The target is an endospore appendages core domain-containing protein from Bacillus.

Target sequence: MTISNLTCCSYKKIVQDRICTAWSITGGEIGVQTIYSNNFSKNITASGFIKYQIGTNEITVDFFQGTTVIDSITLQPQSSGTFTVKGFTHIQIVTATGLHQGEFCMTLSYPLQ

Starting minibinder sequence: SEELRKAILEMMRIVLAEAKTEEELERLIEEHAEELRALGVSDEKIEFVAFRFRAAVKFARNN

Predicted complex (target, then binder):
Amino acid sequence: MTISNLTCCSYKKIVQDRICTAWSITGGEIGVQTIYSNNFSKNITASGFIKYQIGTNEITVDFFQGTTVIDSITLQPQSSGTFTVKGFTHIQIVTATGLHQGEFCMTLSYPLQ
Amino acid sequence: SEELRKAILEMMRIVLAEAKTEEELERLIEEHAEELRALGVSDEKIEFVAFRFRAAVKFARNN
């Protein structure tokens, strides 16, 4: 009988949270809104999508890790984008003037501690 | 375009790392705006990018 050393088998529990929300920004000259902030200081991985449903101009979605931008998505009206991003602390949407609306969903994964 | 997106992302990283004062922030924005114009980017989009950079710096200072 070969004993697989069960004490060497670290079982990493991964917690997954799903966040879905509508977002709506009415820009004066420019619209800016933080749609997610993470205050946990955890190793977070997220996969999800952003849908841009109403508006007439390109929008940008910026992913930040603290003071550093780590990724960006640019969306045209009536389009969507998917993302897989690690280690971000907040997500910010930047729009032109006027009403911009859509949906945002992501699944956050992080180790249980 | 994907190449332009990557260039703008890199410009934003530089601005976040190097802009220590409001004067330096606006100088860097102006330098990158000239670069974007040379690439054929419209004045409207350049203005939008400048606002993105200012918003990113403002938020980074608060977090």

All structures and effects on binding described here come from computational prediction, not from measurement.

The first mutant, F48A, is predicted to impair binding. In the starting design, our initial template, F48 projects from helix 3 onto V94 and T95 in a target strand. Alanine leaves only a methyl group in place of the ring, and the binder no longer docks convincingly, probably because that hydrophobic patch is left uncovered.

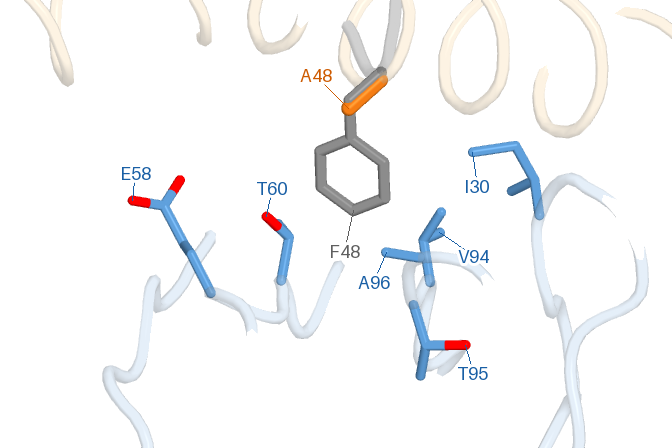
F48A overlaid on the template's pose, with the old side chain in gray, the new one in orange and target residues, including V94 and T95, in blue. In every panel, a dashed line is a polar contact in that particular model; the description keeps to bonds found in a majority of the models.

M12Y scores below the template. M12, on helix 1, lies against the target's D62 and V69, whereas the tyrosine mutant has no reliable placement. Methionine can bend to fit between its neighbors, which a broad, rigid ring may be unable to do.

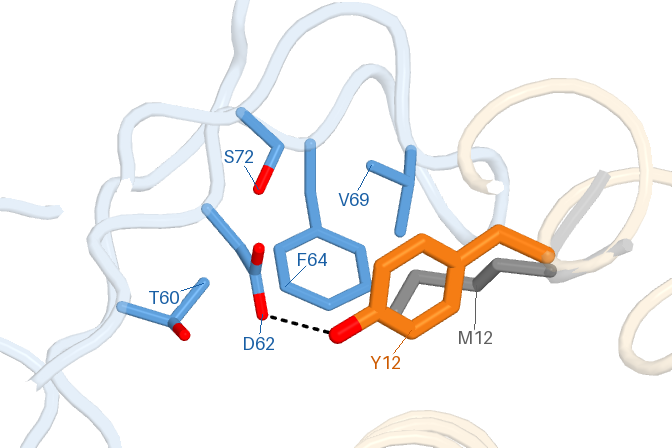
M12Y beside target residues D62, F64 and V69.

With R5L, predicted affinity decreases. This helix 1 arginine forms a salt bridge with the target's D71 and a hydrogen bond to the backbone of S72. A leucine side chain can do neither, which plausibly explains why the docking becomes uncertain.

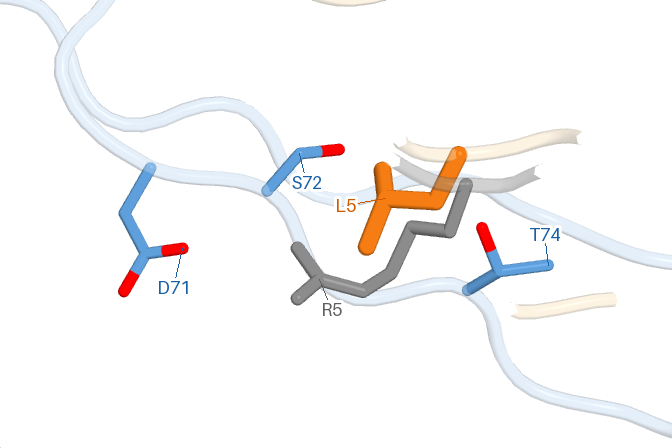
R5L overlaid on the template's pose, near target residues D71 and S72.

L16K is disfavored by the calculation. Further along helix 1, L16 rests on the target's V69, a simple aliphatic pairing. Lysine brings a charge that would be costly to bury there, and no well-defined complex emerges.

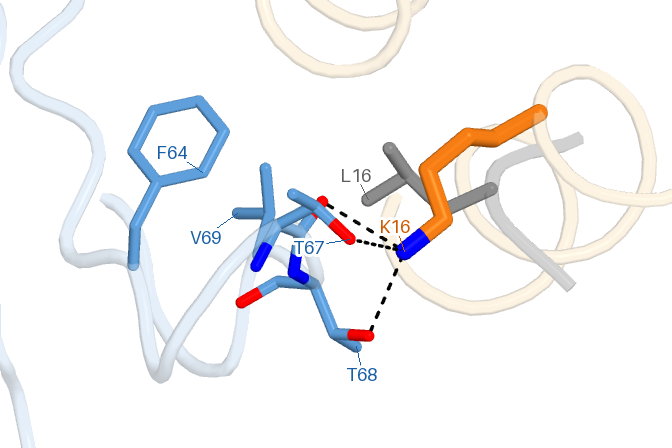
L16K with target residues F64, T68 and V69.

A55L is predicted to be damaging. In the template, this helix 3 alanine only grazes the target's V32 and Q92, so there might seem to be space to fill. Yet the leucine mutant cannot be placed with confidence, suggesting that the gap is too small for it.

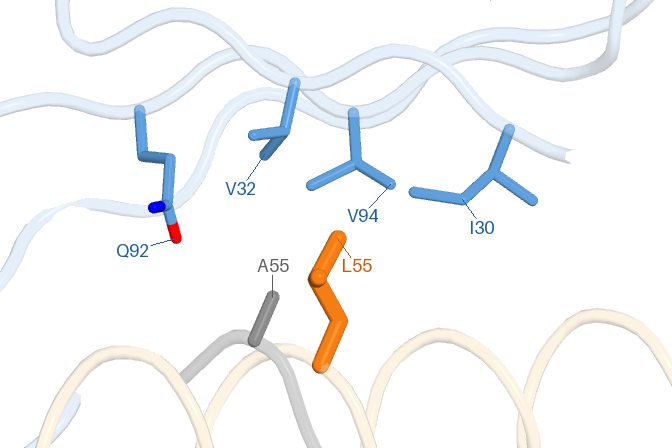
A55L facing target residues V32 and Q92.

F48N scores below the template. The phenyl ring that covers the target's V94 and T95 becomes a short, polar amide, and the binding mode is left unresolved. Like alanine, asparagine presumably offers too little nonpolar surface.

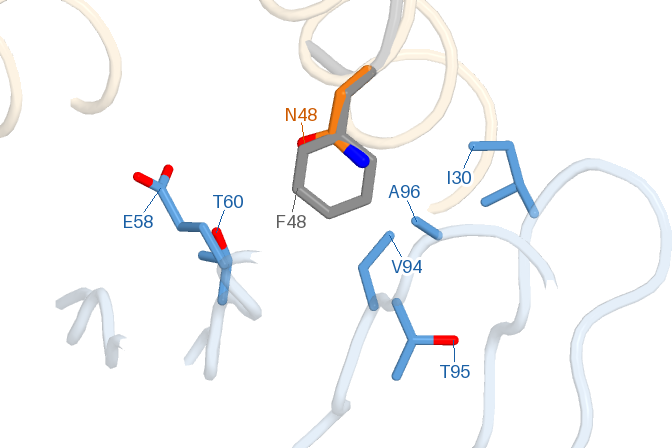
F48N overlaid on the template's pose, near target residues V94 and T95.

Predicted affinity falls with M12N. Asparagine could in principle hydrogen bond to the target's D62, but it lacks methionine's reach and its hydrophobic match with V69, and the model finds no dependable arrangement. Taken with tyrosine, this points to a need for a slender, flexible, nonpolar side chain.

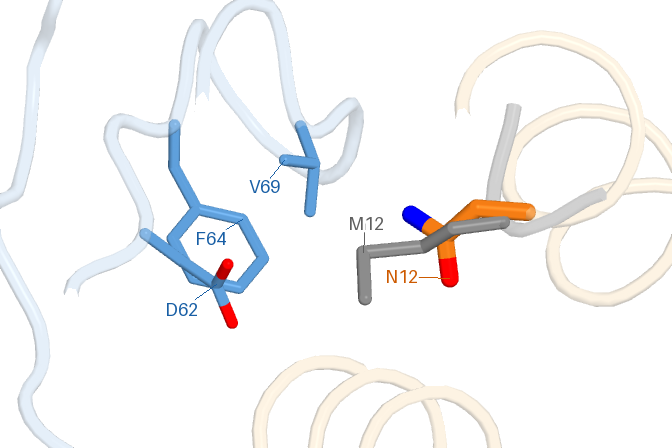
M12N with target residues D62, F64 and V69.

The calculation disfavors A56T. The methyl group of A56, on helix 3, sits against the target's F64. Threonine adds a branch and a hydroxyl right next to the backbone, and the docking loses definition, perhaps through crowding or because threonine suits a helix less well.

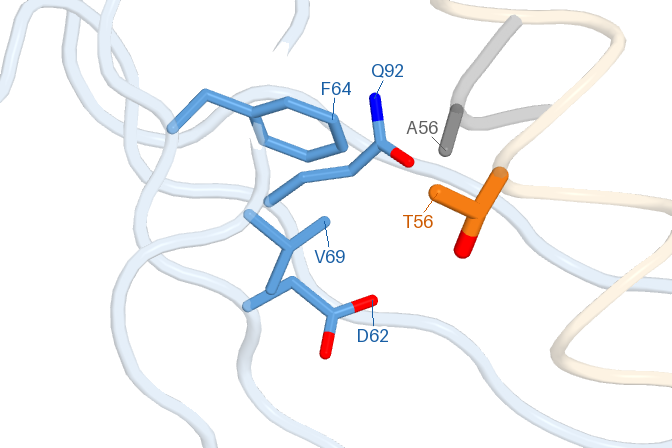
A56T next to target residues D62, F64 and V69.

A56L is predicted to weaken binding. Leucine is nonpolar and a good helix former, so chemically it ought to suit the target's F64, but it gives no trustworthy complex either. Size is therefore the likelier problem shared with threonine.

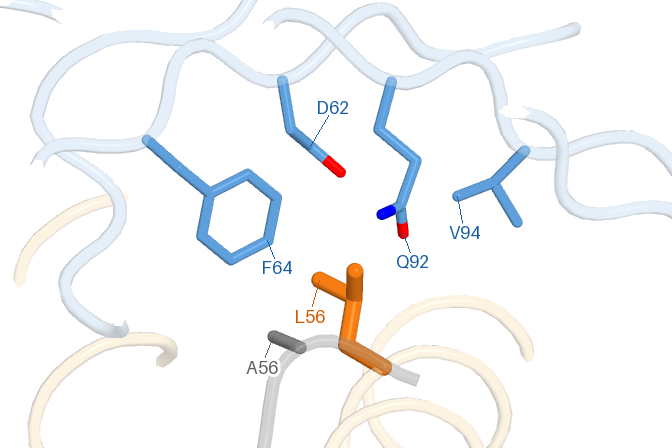
A56L among target residues D62, F64, Q92 and V94.

F59K comes out below the template in the calculation. Near the end of helix 3, F59 lies on the target's T34 and H90. With lysine the binder's position is uncertain, and I would infer that a charged chain is a poor replacement for this nonpolar packing.

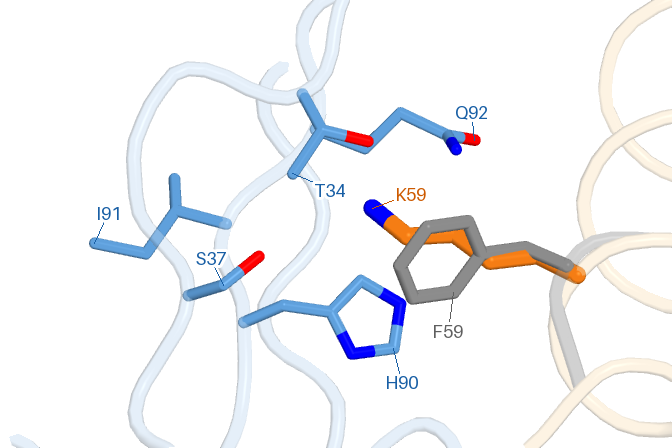
F59K overlaid on the template's pose, near target residues T34, H90 and Q92.

For L16F, predicted affinity decreases. Phenylalanine preserves the hydrophobic character of the leucine that meets the target's V69, yet the mutant fails to settle into a credible pose. Together with lysine, it suggests that both shape and lack of charge matter here.

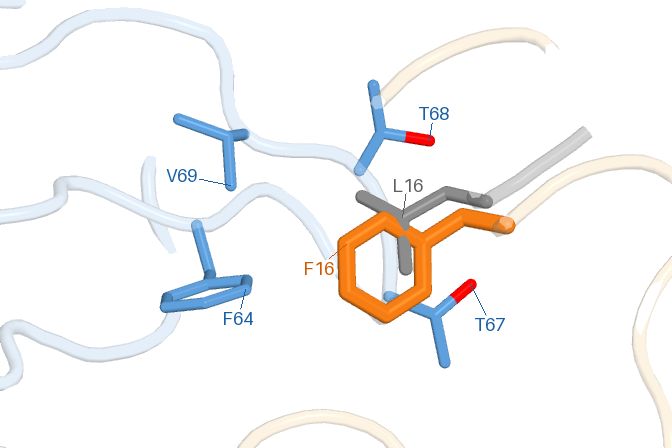
L16F alongside target residues F64, T67 and V69.

A56M is predicted to impair binding. Even this flexible, unbranched side chain yields no convincing fit where alanine meets the target's F64. Threonine, leucine and methionine differ in chemistry but are all larger than alanine, so helix 3 probably needs to approach the target very closely here.

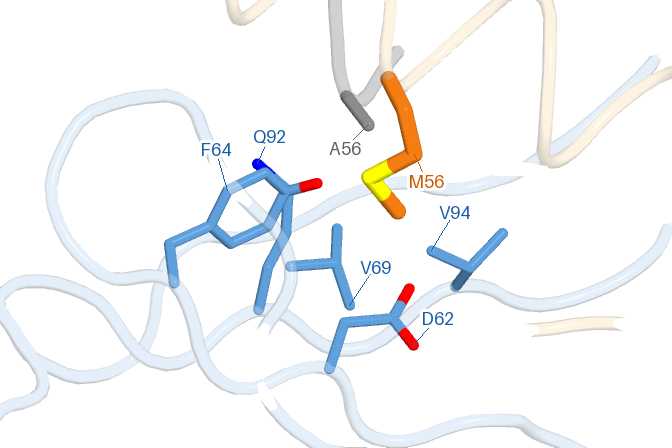
A56M with target residues D62, F64, V69 and V94.

A60V is predicted to improve binding. One helical turn beyond position 56, A60 touches the target's loop residue T67. Valine keeps that contact and also reaches F64, so its extra methyl groups appear to fill available space beside the aromatic ring. This mutant becomes the template.

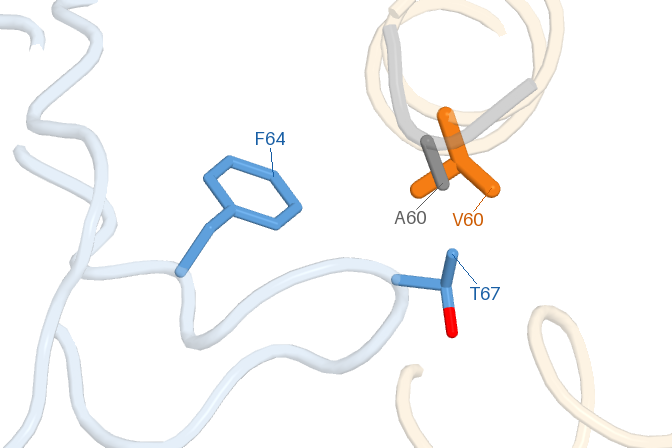
A60V against target residues F64 and T67.

F48H scores below the new template. Histidine gives up phenylalanine's packing on the target's V94 and T95 and merely brushes E58, I59 and T60. Elsewhere, the binder's F59 picks up target T34, while its R13 loses a hydrogen bond to the backbone of target I70. A ring alone is evidently not enough, and all three replacements are consistent with a need for a large hydrophobic group.

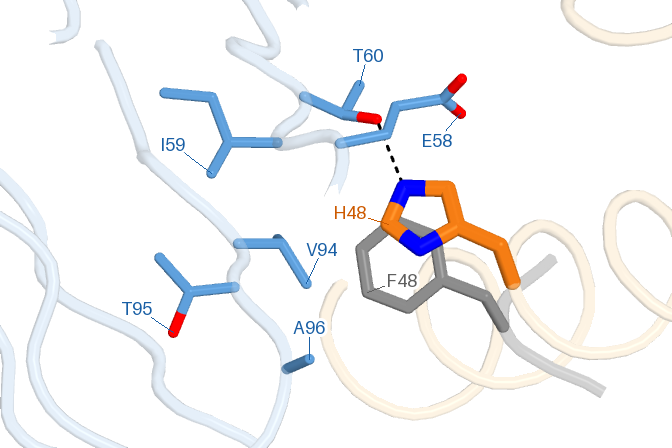
F48H with target residues E58, T60, V94 and T95.

R13E is predicted to be severely damaging. In the template, this helix 1 arginine donates hydrogen bonds to the target backbone at V69 and I70. Glutamate cannot donate to backbone carbonyls and brings negative charge toward an already acidic surface. Either effect could explain why the model can no longer place the binder reliably.

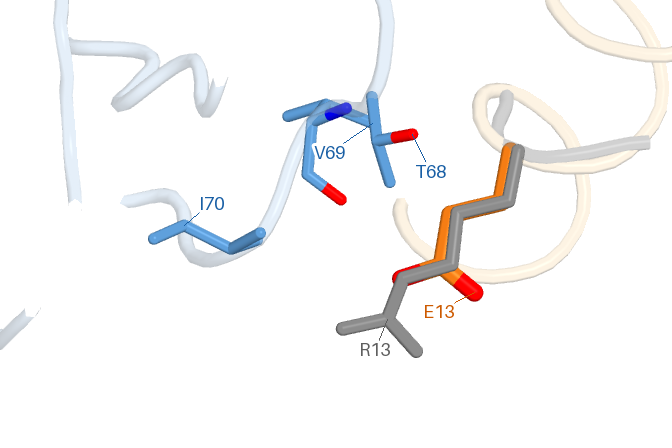
R13E near target residues T68, V69 and I70.

With F59L, predicted affinity increases substantially. In the current template F59 contacts the target's F64, H90 and Q92, and leucine keeps the same partners. The differences lie elsewhere: the binder's R5 gains a further hydrogen bond to target S72, and its L16 now meets target F64. Against that, binder R13 loses its bond to the I70 backbone, and binder E47 comes close to the like-charged target E29. These contacts do not fully explain so large a gain, though a smaller, still nonpolar side chain may let the helices seat better. F59L joins A60V in the template.

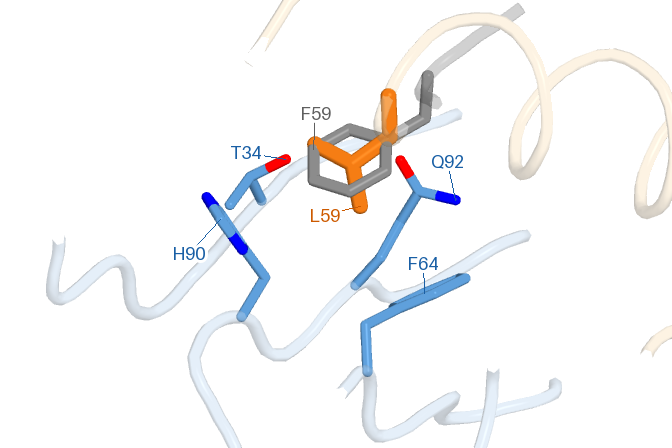
F59L among target residues T34, F64, H90 and Q92.

R61H scores far below the template. Neither arginine nor histidine makes a persistent target contact from this helix 3 position, yet the binder shifts. Its R5 loses the hydrogen bonds to the backbone and side chain of target S72, and its M12 comes away from target D62. The effect seems indirect, perhaps through the binder's fold or overall charge, but local contacts do not reveal the cause.

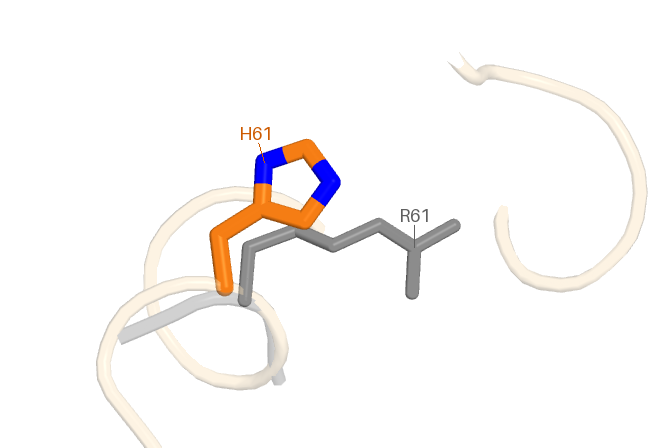
R61H with the template overlaid on the mutant's pose and no target residue near enough to be drawn.

F51N is strongly disfavored by the calculation. F51, on helix 3, covers E29 and I30 in a target loop, and with asparagine no clear binding mode remains. A small amide probably cannot replace the ring's hydrophobic contact with the isoleucine.

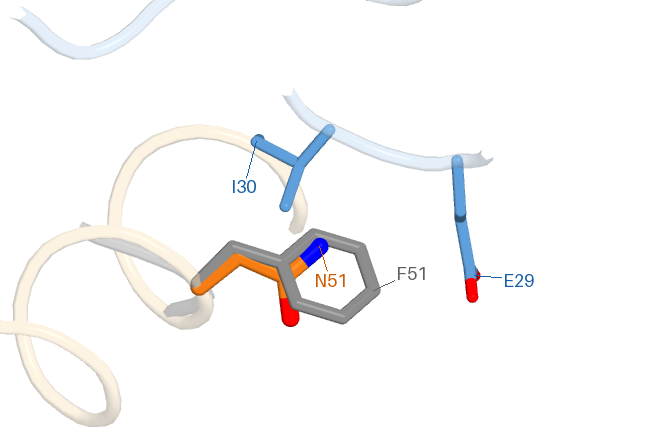
F51N overlaid on the template's pose, beside target residues E29 and I30.

The best design is thus the starting minibinder with F59L and A60V. It scores far above the start, and its interface is predicted with confidence.

Final sequence: SEELRKAILEMMRIVLAEAKTEEELERLIEEHAEELRALGVSDEKIEFVAFRFRAAVKLVRNN

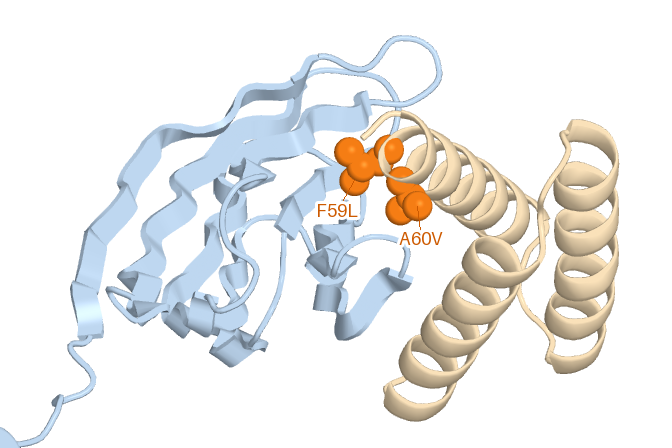
The final complex, with the target in pale blue, the binder in pale orange and the substituted side chains, L59 and V60, as orange spheres.

On this target, the predictions favor a binder that lays two helices across the strands, with a closely fitted hydrophobic center and basic residues reaching to acidic side chains and exposed backbone. On helix 1, that means arginine at position 5 for the target's D71 and S72, and at position 13 for the backbone of V69. The binder's L9, M12 and L16 gather around that same valine, and at 12 and 16 neither the aromatic nor the polar replacements are favored.

On helix 3, the calculation prefers large hydrophobic rings at 48 and 51, covering the target's I30, V94 and T95. Alanine is preferred at 55 and 56, facing target V32 and F64, while the medium-sized aliphatic residues L59 and V60 suit the patch formed by the target's F64, T67, H90 and Q92. The binder's K45 and R52 form modelled salt bridges with target E58 and D62, although neither is tested by substitution.

The predictions argue against enlarging the two alanines, putting polar or charged groups at the hydrophobic contacts, and removing or reversing the charges at 5 and 13. They also favor keeping R61, even though it makes no lasting contact with the target.